Reading the interface of a minibinder and a DZF domain-containing protein

One phenylalanine stands out on our target, the DZF domain-containing protein of Hydatigena taeniaeformis, because both helices of our 64-residue starting minibinder lean on it.

Target sequence: MVIVSPPDQSVAHAAIVHARWAEERAAHANVKALIRLLKDLRRRYVGFNHLTPWQVDLLAFHAVMHTPTDAPLPLSVAFRRVIQLLAAGLFLPGSAGIIDPCEPQSRRVHVSLSLIQQDELCCAAQTMCTILNLGKFSAIFSNLHPSKPITLAELVETANALPGEKIALPEPIHLEPHFTAPDTTAEPEMVP

Starting binder: MSDDDDFDNLSPEQKEYLDLFLKNLVALLDKMEEDGSSPEEINKSADKAVKKADKEMAKLEKKN

Modelled complex:
Amino acid sequence: MVIVSPPDQSVAHAAIVHARWAEERAAHANVKALIRLLKDLRRRYVGFNHLTPWQVDLLAFHAVMHTPTDAPLPLSVAFRRVIQLLAAGLFLPGSAGIIDPCEPQSRRVHVSLSLIQQDELCCAAQTMCTILNLGKFSAIFSNLHPSKPITLAELVETANALPGEKIALPEPIHLEPHFTAPDTTAEPEMVP
Amino acid sequence: MSDDDDFDNLSPEQKEYLDLFLKNLVALLDKMEEDGSSPEEINKSADKAVKKADKEMAKLEKKN
Repeated sequence: MVIVSPPDQSVAHAAIVHARWAEERAAHANVKALIRLLKDLRRRYVGFNHLTPWQVDLLAFHAVMHTPTDAPLPLSVAFRRVIQLLAAGLFLPGSAGIIDPCEPQSRRVHVSLSLIQQDELCCAAQTMCTILNLGKFSAIFSNLHPSKPITLAELVETANALPGEKIALPEPIHLEPHFTAPDTTAEPEMVP
Repeated sequence: MSDDDDFDNLSPEQKEYLDLFLKNLVALLDKMEEDGSSPEEINKSADKAVKKADKEMAKLEKKN
């Protein structure tokens, strides 16, 4: 007896294909550990919460295994690499990104994110990259069960409570709401 | 070189410790979830691990 509708059937096929790919290609212990860490970031942080499980899998695989020597990277190096790549704009519109290996058309995996989602992810990664560079990685892993997603302002506050250099919140790219017309009613028309 | 060369102020010893910390944190979280630990218990255990890591990173920084 079959009760599957076309949309449900398409989602089930993609999930099966993704799971098979992950079993074959993402079996390395460091890839699995990095997936676990990225799923934690996705659950807890505004910005990272836009990532799909498939994008997390591909990011982790790329960061660990896509190397000049084909040698897998250590977990800490690959974790930094994911943050650095996202902070540099890996998932922004102009980026080649990561090609979805399960799509026949060589489609970039991040095209499913909206422009706002791509920007929020990039800003979150930039903040975390700064924190990692200052040796304050503990701020990223505190508060593992928040009642609501952690904002970048809250993350910055946590990092700044630790000893050392203070950091600032990155500015969103949509800070300029519009041009305001000049006030034409305030003209002194006095001519020397 | 561009932005990549300026990111990393950590010593090799600090990078090695970060790797160990991340592996241990993953193992801790997986173990506690498997054992049915409450979110509060998990957060408390992770907070202890994080505080220990802060002390070790500071110690490793002074050696350099």

That phenylalanine is target F137. Every structure here is computed, and every verdict on binding is a prediction from a modelled interface, not a measurement. Each mutant is made from the current lead, the best design so far, and compared with it. Residues belong to the binder unless marked as the target's.

Problem. F21 rests on target F137, D30 forms a salt bridge with target R36, and A46 lies against target L144. Which tag fits the predicted binding of F21M+D30Y+A46L: better, worse or tie?

Solution. Worse. The mutant cannot be placed reliably on the target, so we have no new contacts to read. Losing the aromatic ring at 21 or the charge at 30 may matter, but we cannot separate the mutations.

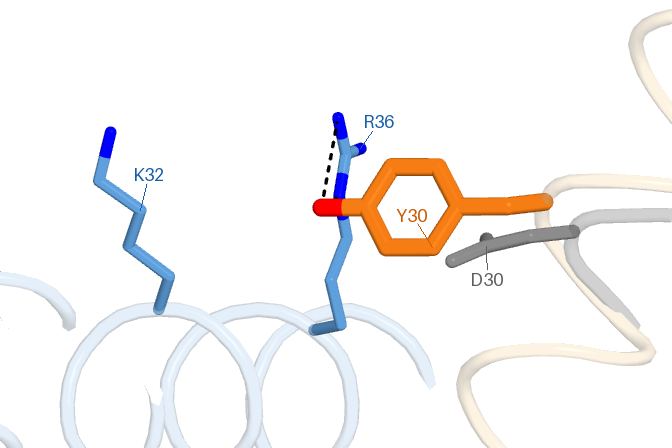
D30Y is shown near target K32 and R36, with the old side chain gray, the new one orange and target residues blue. These views use one predicted model apiece and draw its polar contacts as dashes; the text goes by what most predictions agree on, which may be fewer bonds.

Problem. In the N-terminal loop, D5 has no lasting contact and F7 grazes target N133. What does D5F+F7L do to predicted affinity?

Solution. It raises it, and this mutant becomes the current lead. F5 brushes target Q84 and C129, and L7 brushes target R80. Such light contacts explain little, though a more hydrophobic loop may settle more readily against the target.

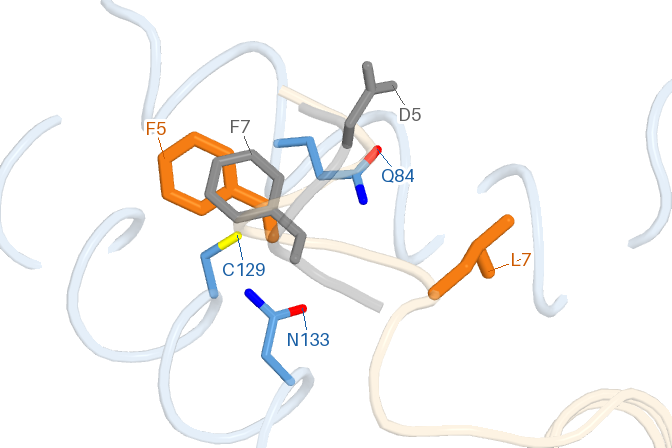
D5F+F7L is shown with target Q84, C129 and N133, the old binder laid onto the new pose.

Problem. A53, in the second helix, sits against target F137. Is modelled binding enhanced by A53M?

Solution. No, it is essentially unaltered, and we keep alanine. Methionine reaches target F137 and S138, and L10 also meets target F137, but F21 leaves that ring and L18 leaves target R80. The gains and losses plausibly cancel.

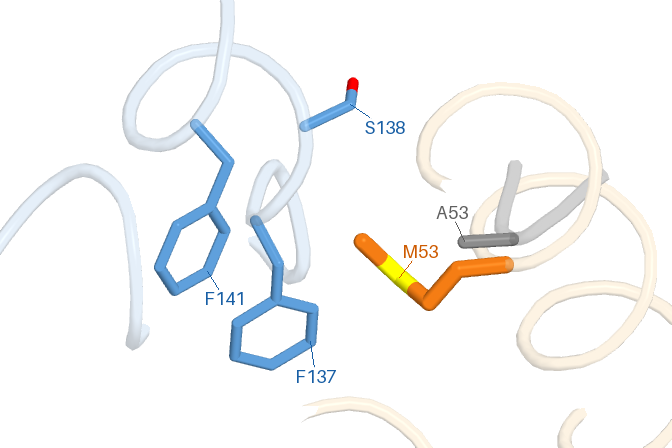
A53M is shown beside target F137, S138 and F141.

Problem. K15, in the first helix, hydrogen-bonds through its backbone to target S76, while A49 and K63 in the second have no steady partner. Would we expect better or worse binding after K15E+A49L+K63Q?

Solution. Better, by prediction, and all three mutations carry forward. E15 keeps the backbone bond and adds a side-chain hydrogen bond to target S76 and a salt bridge with target R80. L49 and Q63 stay off the target. Reversing a positive charge near an arginine is the likeliest explanation, although no mutant isolates it.

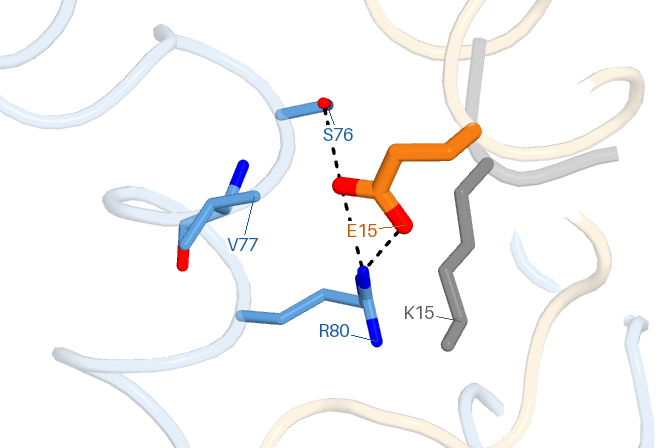
K15E is shown with target S76, V77 and R80.

Problem. D30 pairs with target R36, and N43, in the second helix, touches target H145. Does D30Q+N43F retain, exceed or fall short of the current lead's predicted binding?

Solution. It falls far short. Q30 has no stable contact, and F43 lies on target L144. F21 and A53 also lose target F137, and I42 loses target H145. Either the missing salt bridge or the bulky ring could be unsettling the interface.

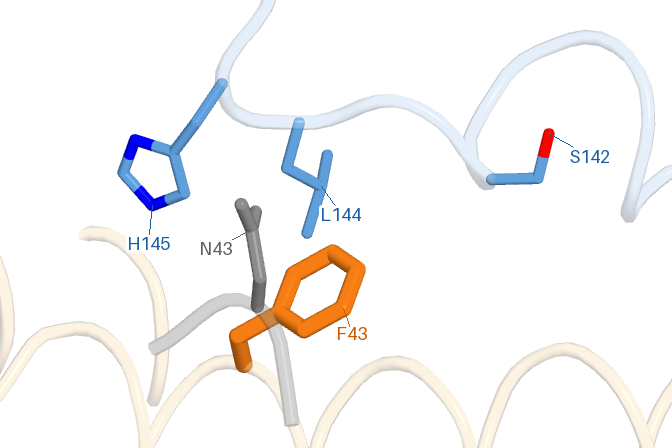
N43F is shown near target S142, L144 and H145.

Problem. Loop residue L10 leans on target R80, E33 forms a salt bridge with target R36, and D54 hydrogen-bonds to target S138. Is L10Y+E33D+D54E bad news for computed binding?

Solution. No, neither good nor bad, so the current lead stands. Y10 keeps target R80, adds target L132 and G135, and hydrogen-bonds to that leucine's backbone. D33 preserves the salt bridge. E54 touches target S138 and L162 but lacks the hydrogen bond. A gain at position 10 could be masking a loss at 54.

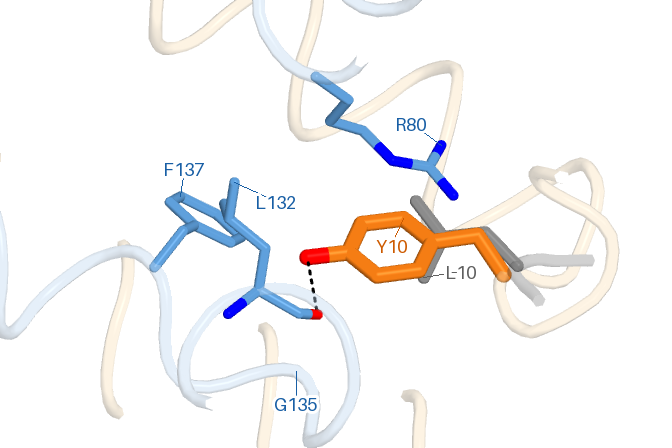
L10Y is shown among target R80, L132, G135 and F137.

Problem. P39, near the start of the second helix, rests against target H145. How should we tag the prediction for P39D: better, worse or tie?

Solution. Better, and P39D joins the current lead. The aspartate still touches target H145, now with a hydrogen bond, and forms a salt bridge with target R43. Elsewhere, L29 gains target L144 and binder N43 hydrogen-bonds to target N143. Here a single mutation earns the credit, probably because a carboxylate offers these polar neighbours what proline cannot.

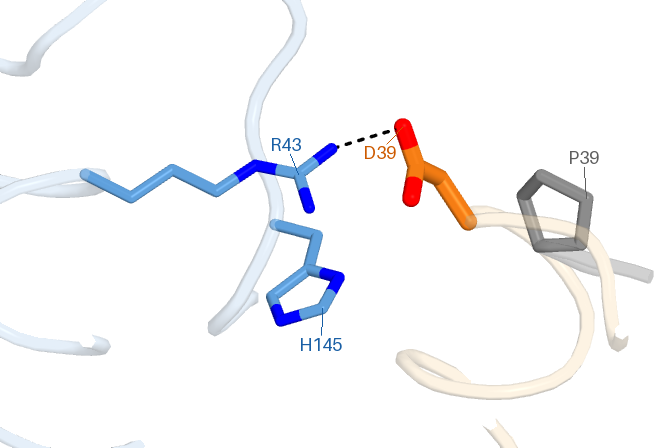
P39D is shown with target R43 and H145.

Problem. D35 has no steady contact, A46 only skims target L144, and V50 sits on target S138 and F141. What does D35A+A46M+V50A do to modelled affinity?

Solution. It raises it, and we keep all three. A35 remains off the target, M46 reaches target D40 and F141, and A50 retains only target S138. L25 gains target L37, L29 moves from target L144 to target D40, and N43 hydrogen-bonds to target R44. Meanwhile L22 loses target F141 and K23 loses target L75. Positions 46 and 50 are a helical turn apart, so enlarging one while shrinking the other may seat the helix better.

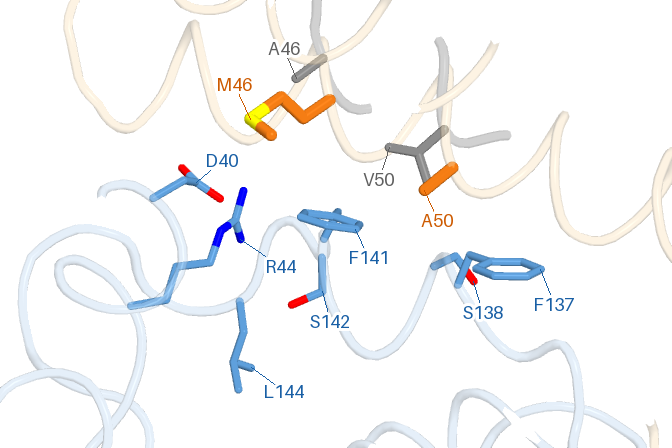
A46M+V50A is shown with target residues including D40, S138, F141 and L144.

Problem. D54, in the second helix, now nestles against target K136 and S138, hydrogen-bonding to that serine's side chain and to the backbone of target F137 and S138. Is binding predicted to be better or worse after D54S?

Solution. Worse. Serine bonds to the backbone of target G135 and F137 but gives up target S138. A short, neutral hydroxyl is presumably a poor substitute for a carboxylate where a target helix begins and backbone amides need partners.

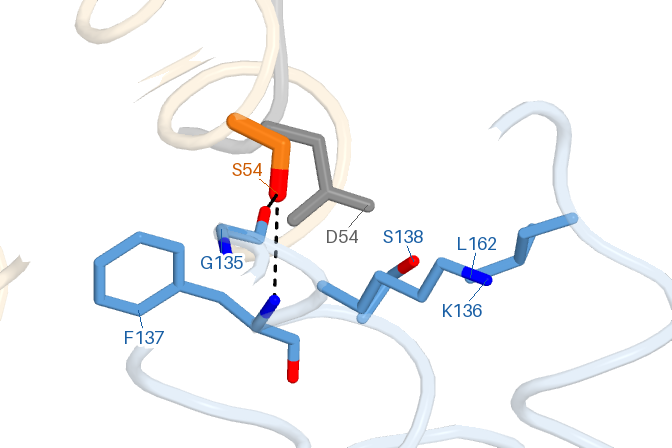
D54S is shown with target G135, K136, F137, S138 and L162.

Problem. F5 now lies across target N133, L134 and G135. D19, in the first helix, hydrogen-bonds to the backbone of target L75 and S76, and D54 holds target F137 and S138. Does F5E+D19T+D54Y retain, exceed or fall short of the current lead's computed binding?

Solution. It falls short by a wide margin. E5 comes away from the target, T19 bonds to target S76 without the backbone bonds, and Y54 touches target S138, L162 and P163 without hydrogen bonding. D8 gains a salt bridge with target R80, apparently too little to offset the combined losses.

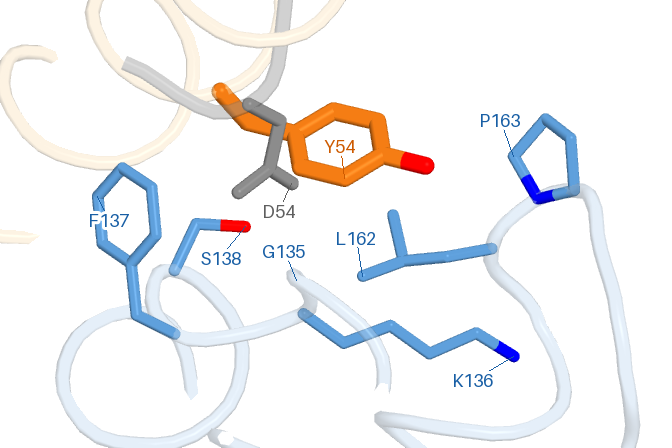
D54Y is shown with target residues including F137, S138, L162 and P163.

Problem. S2, near the N-terminus, has no lasting contact, and A50 sits against target S138. Is S2T+A50E bad news for predicted binding?

Solution. Yes, very bad news. T2 stays free, while E50 meets target S142 and bonds to its backbone, and the binder shifts. L10 gains target F137, L22 gains target F141 and D39 gains target H145, but F21 loses target F137, D39 its bridge to target R43, and N43 its bond to target R44. A long, charged side chain probably cannot fit at 50 without displacing the helix.

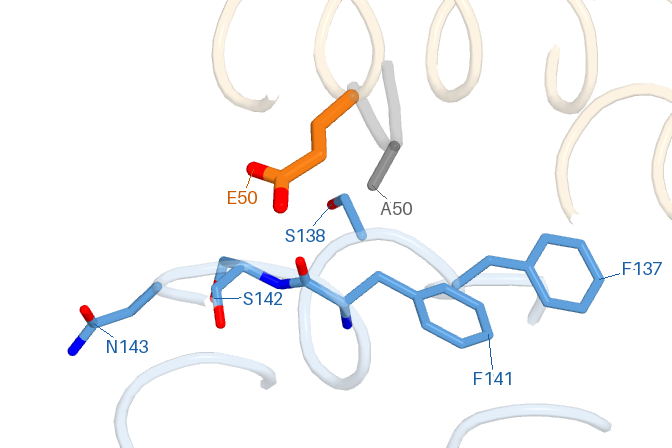
A50E is shown with target F137, S138, F141, S142 and N143.

Problem. In the first helix, D19 grips the backbone of target L75 and S76, and E33 pairs with target R36. Is modelled binding enhanced by D19S+E33F?

Solution. No, it is greatly diminished, and no trustworthy arrangement of the complex emerges. These acids may pin the helix at widely separated points, though we cannot say which matters more.

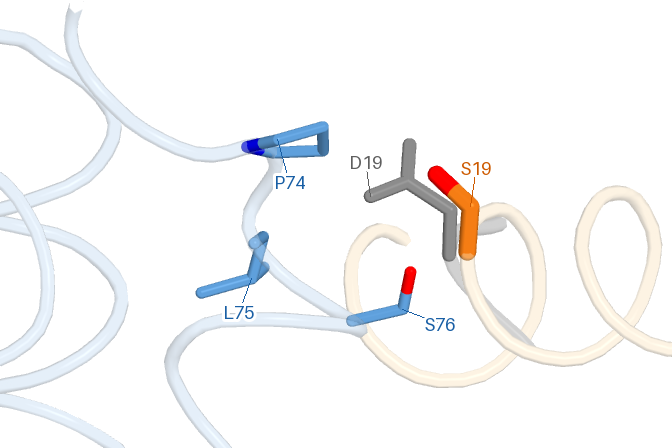
D19S is shown beside target P74, L75 and S76.

Problem. L18 rests on target S76 and F137, L29 rests on target R36 and D40, and D39 forms its salt bridge with target R43. Which tag suits the prediction for L18E+L29I+D39S: better, worse or tie?

Solution. Worse. E18 keeps the leucine's partners and adds a salt bridge with target R80, while E15 gains target V77 but loses a hydrogen bond to target S76. I29 only grazes target R36, and S39 only grazes target P146. The new ion pair seems not to repay the broken one and the looser packing.

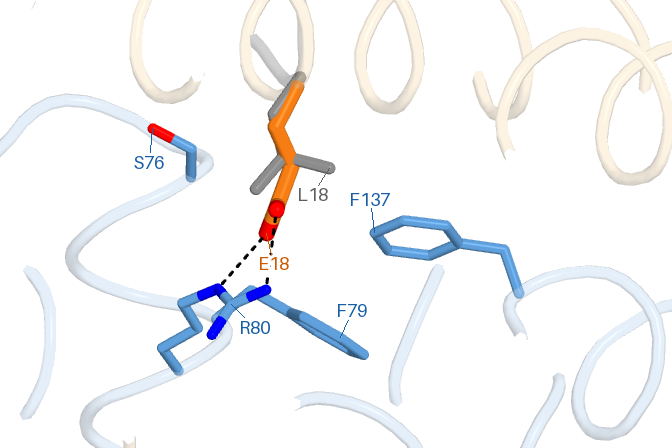
L18E is shown with target S76, F79, R80 and F137.

Problem. Loop residue D4 lies near target E165, another negative charge. What does D4N do to expected affinity?

Solution. It leaves it about the same, so D4 stays. Asparagine makes no steady contact, and N43 gains a bond to the backbone of target L144. The repulsion it removes is probably weak in an exposed, mobile tail.

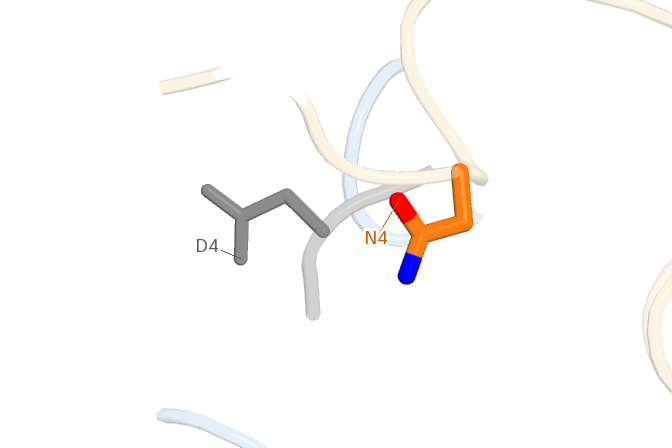
D4N is shown with the old binder laid onto the new pose and no target residue close enough to draw.

Problem. S2 has no regular partner on the target. Would we predict better or worse binding after S2A?

Solution. Neither, it should be similar, and we keep serine. Alanine is equally unengaged, which likely explains the tie, although N43 picks up a contact with target N143.

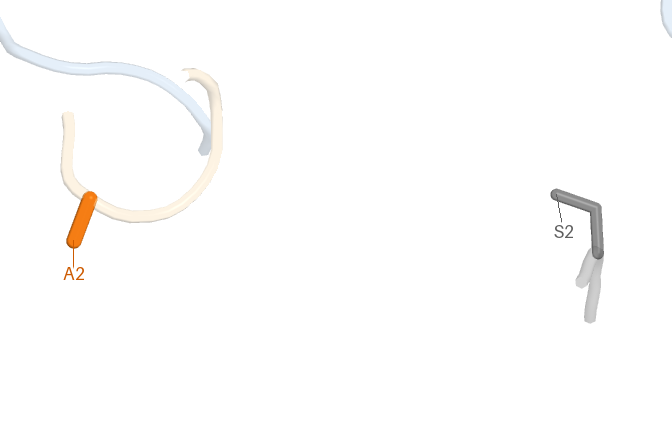
S2A is shown with the old binder laid onto the new pose and no target residue within drawing range.

The best design overall is therefore D5F+F7L+K15E+D35A+P39D+A46M+A49L+V50A+K63Q. It is predicted to bind far better than the start, with a confidently modelled interface.

Final binder: MSDDFDLDNLSPEQEEYLDLFLKNLVALLDKMEEAGSSDEEINKSMDKLAKKADKEMAKLEKQN

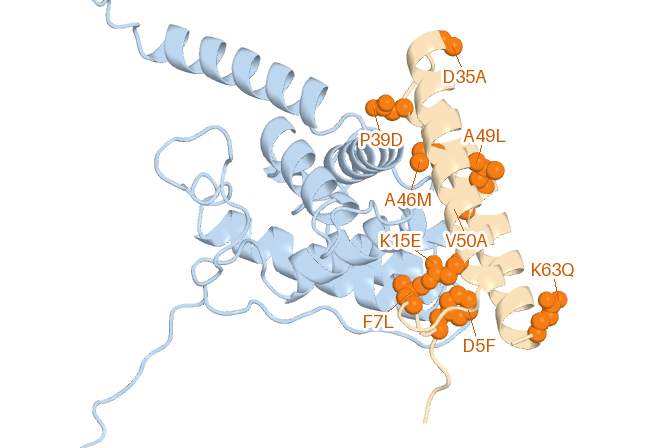
The final complex is shown with the target pale blue, the binder pale orange and side chains that differ from the start as orange spheres.

What, then, does this target want? The predictions favor a hydrophobic centre, with L18, F21 and M57 around target F137, L22, L25 and V26 on target L37, and M46 reaching target F141 beside a small residue at 50. In the loop, they favor hydrophobic F5 and L7 near target N133.

Around that centre they favor acids. E15 meets target R80, D30 and E33 meet target R36, and D39 meets target R43, while D19 and D54 hydrogen-bond to backbone where target helices begin. Positions 39 and 54 have the cleanest evidence, because each is also mutated alone.

The predictions argue against replacing those acids with neutral or aromatic side chains, and against a long, charged residue at 50. They offer little reward for small changes at positions 2 and 4, or for extra bulk at 53.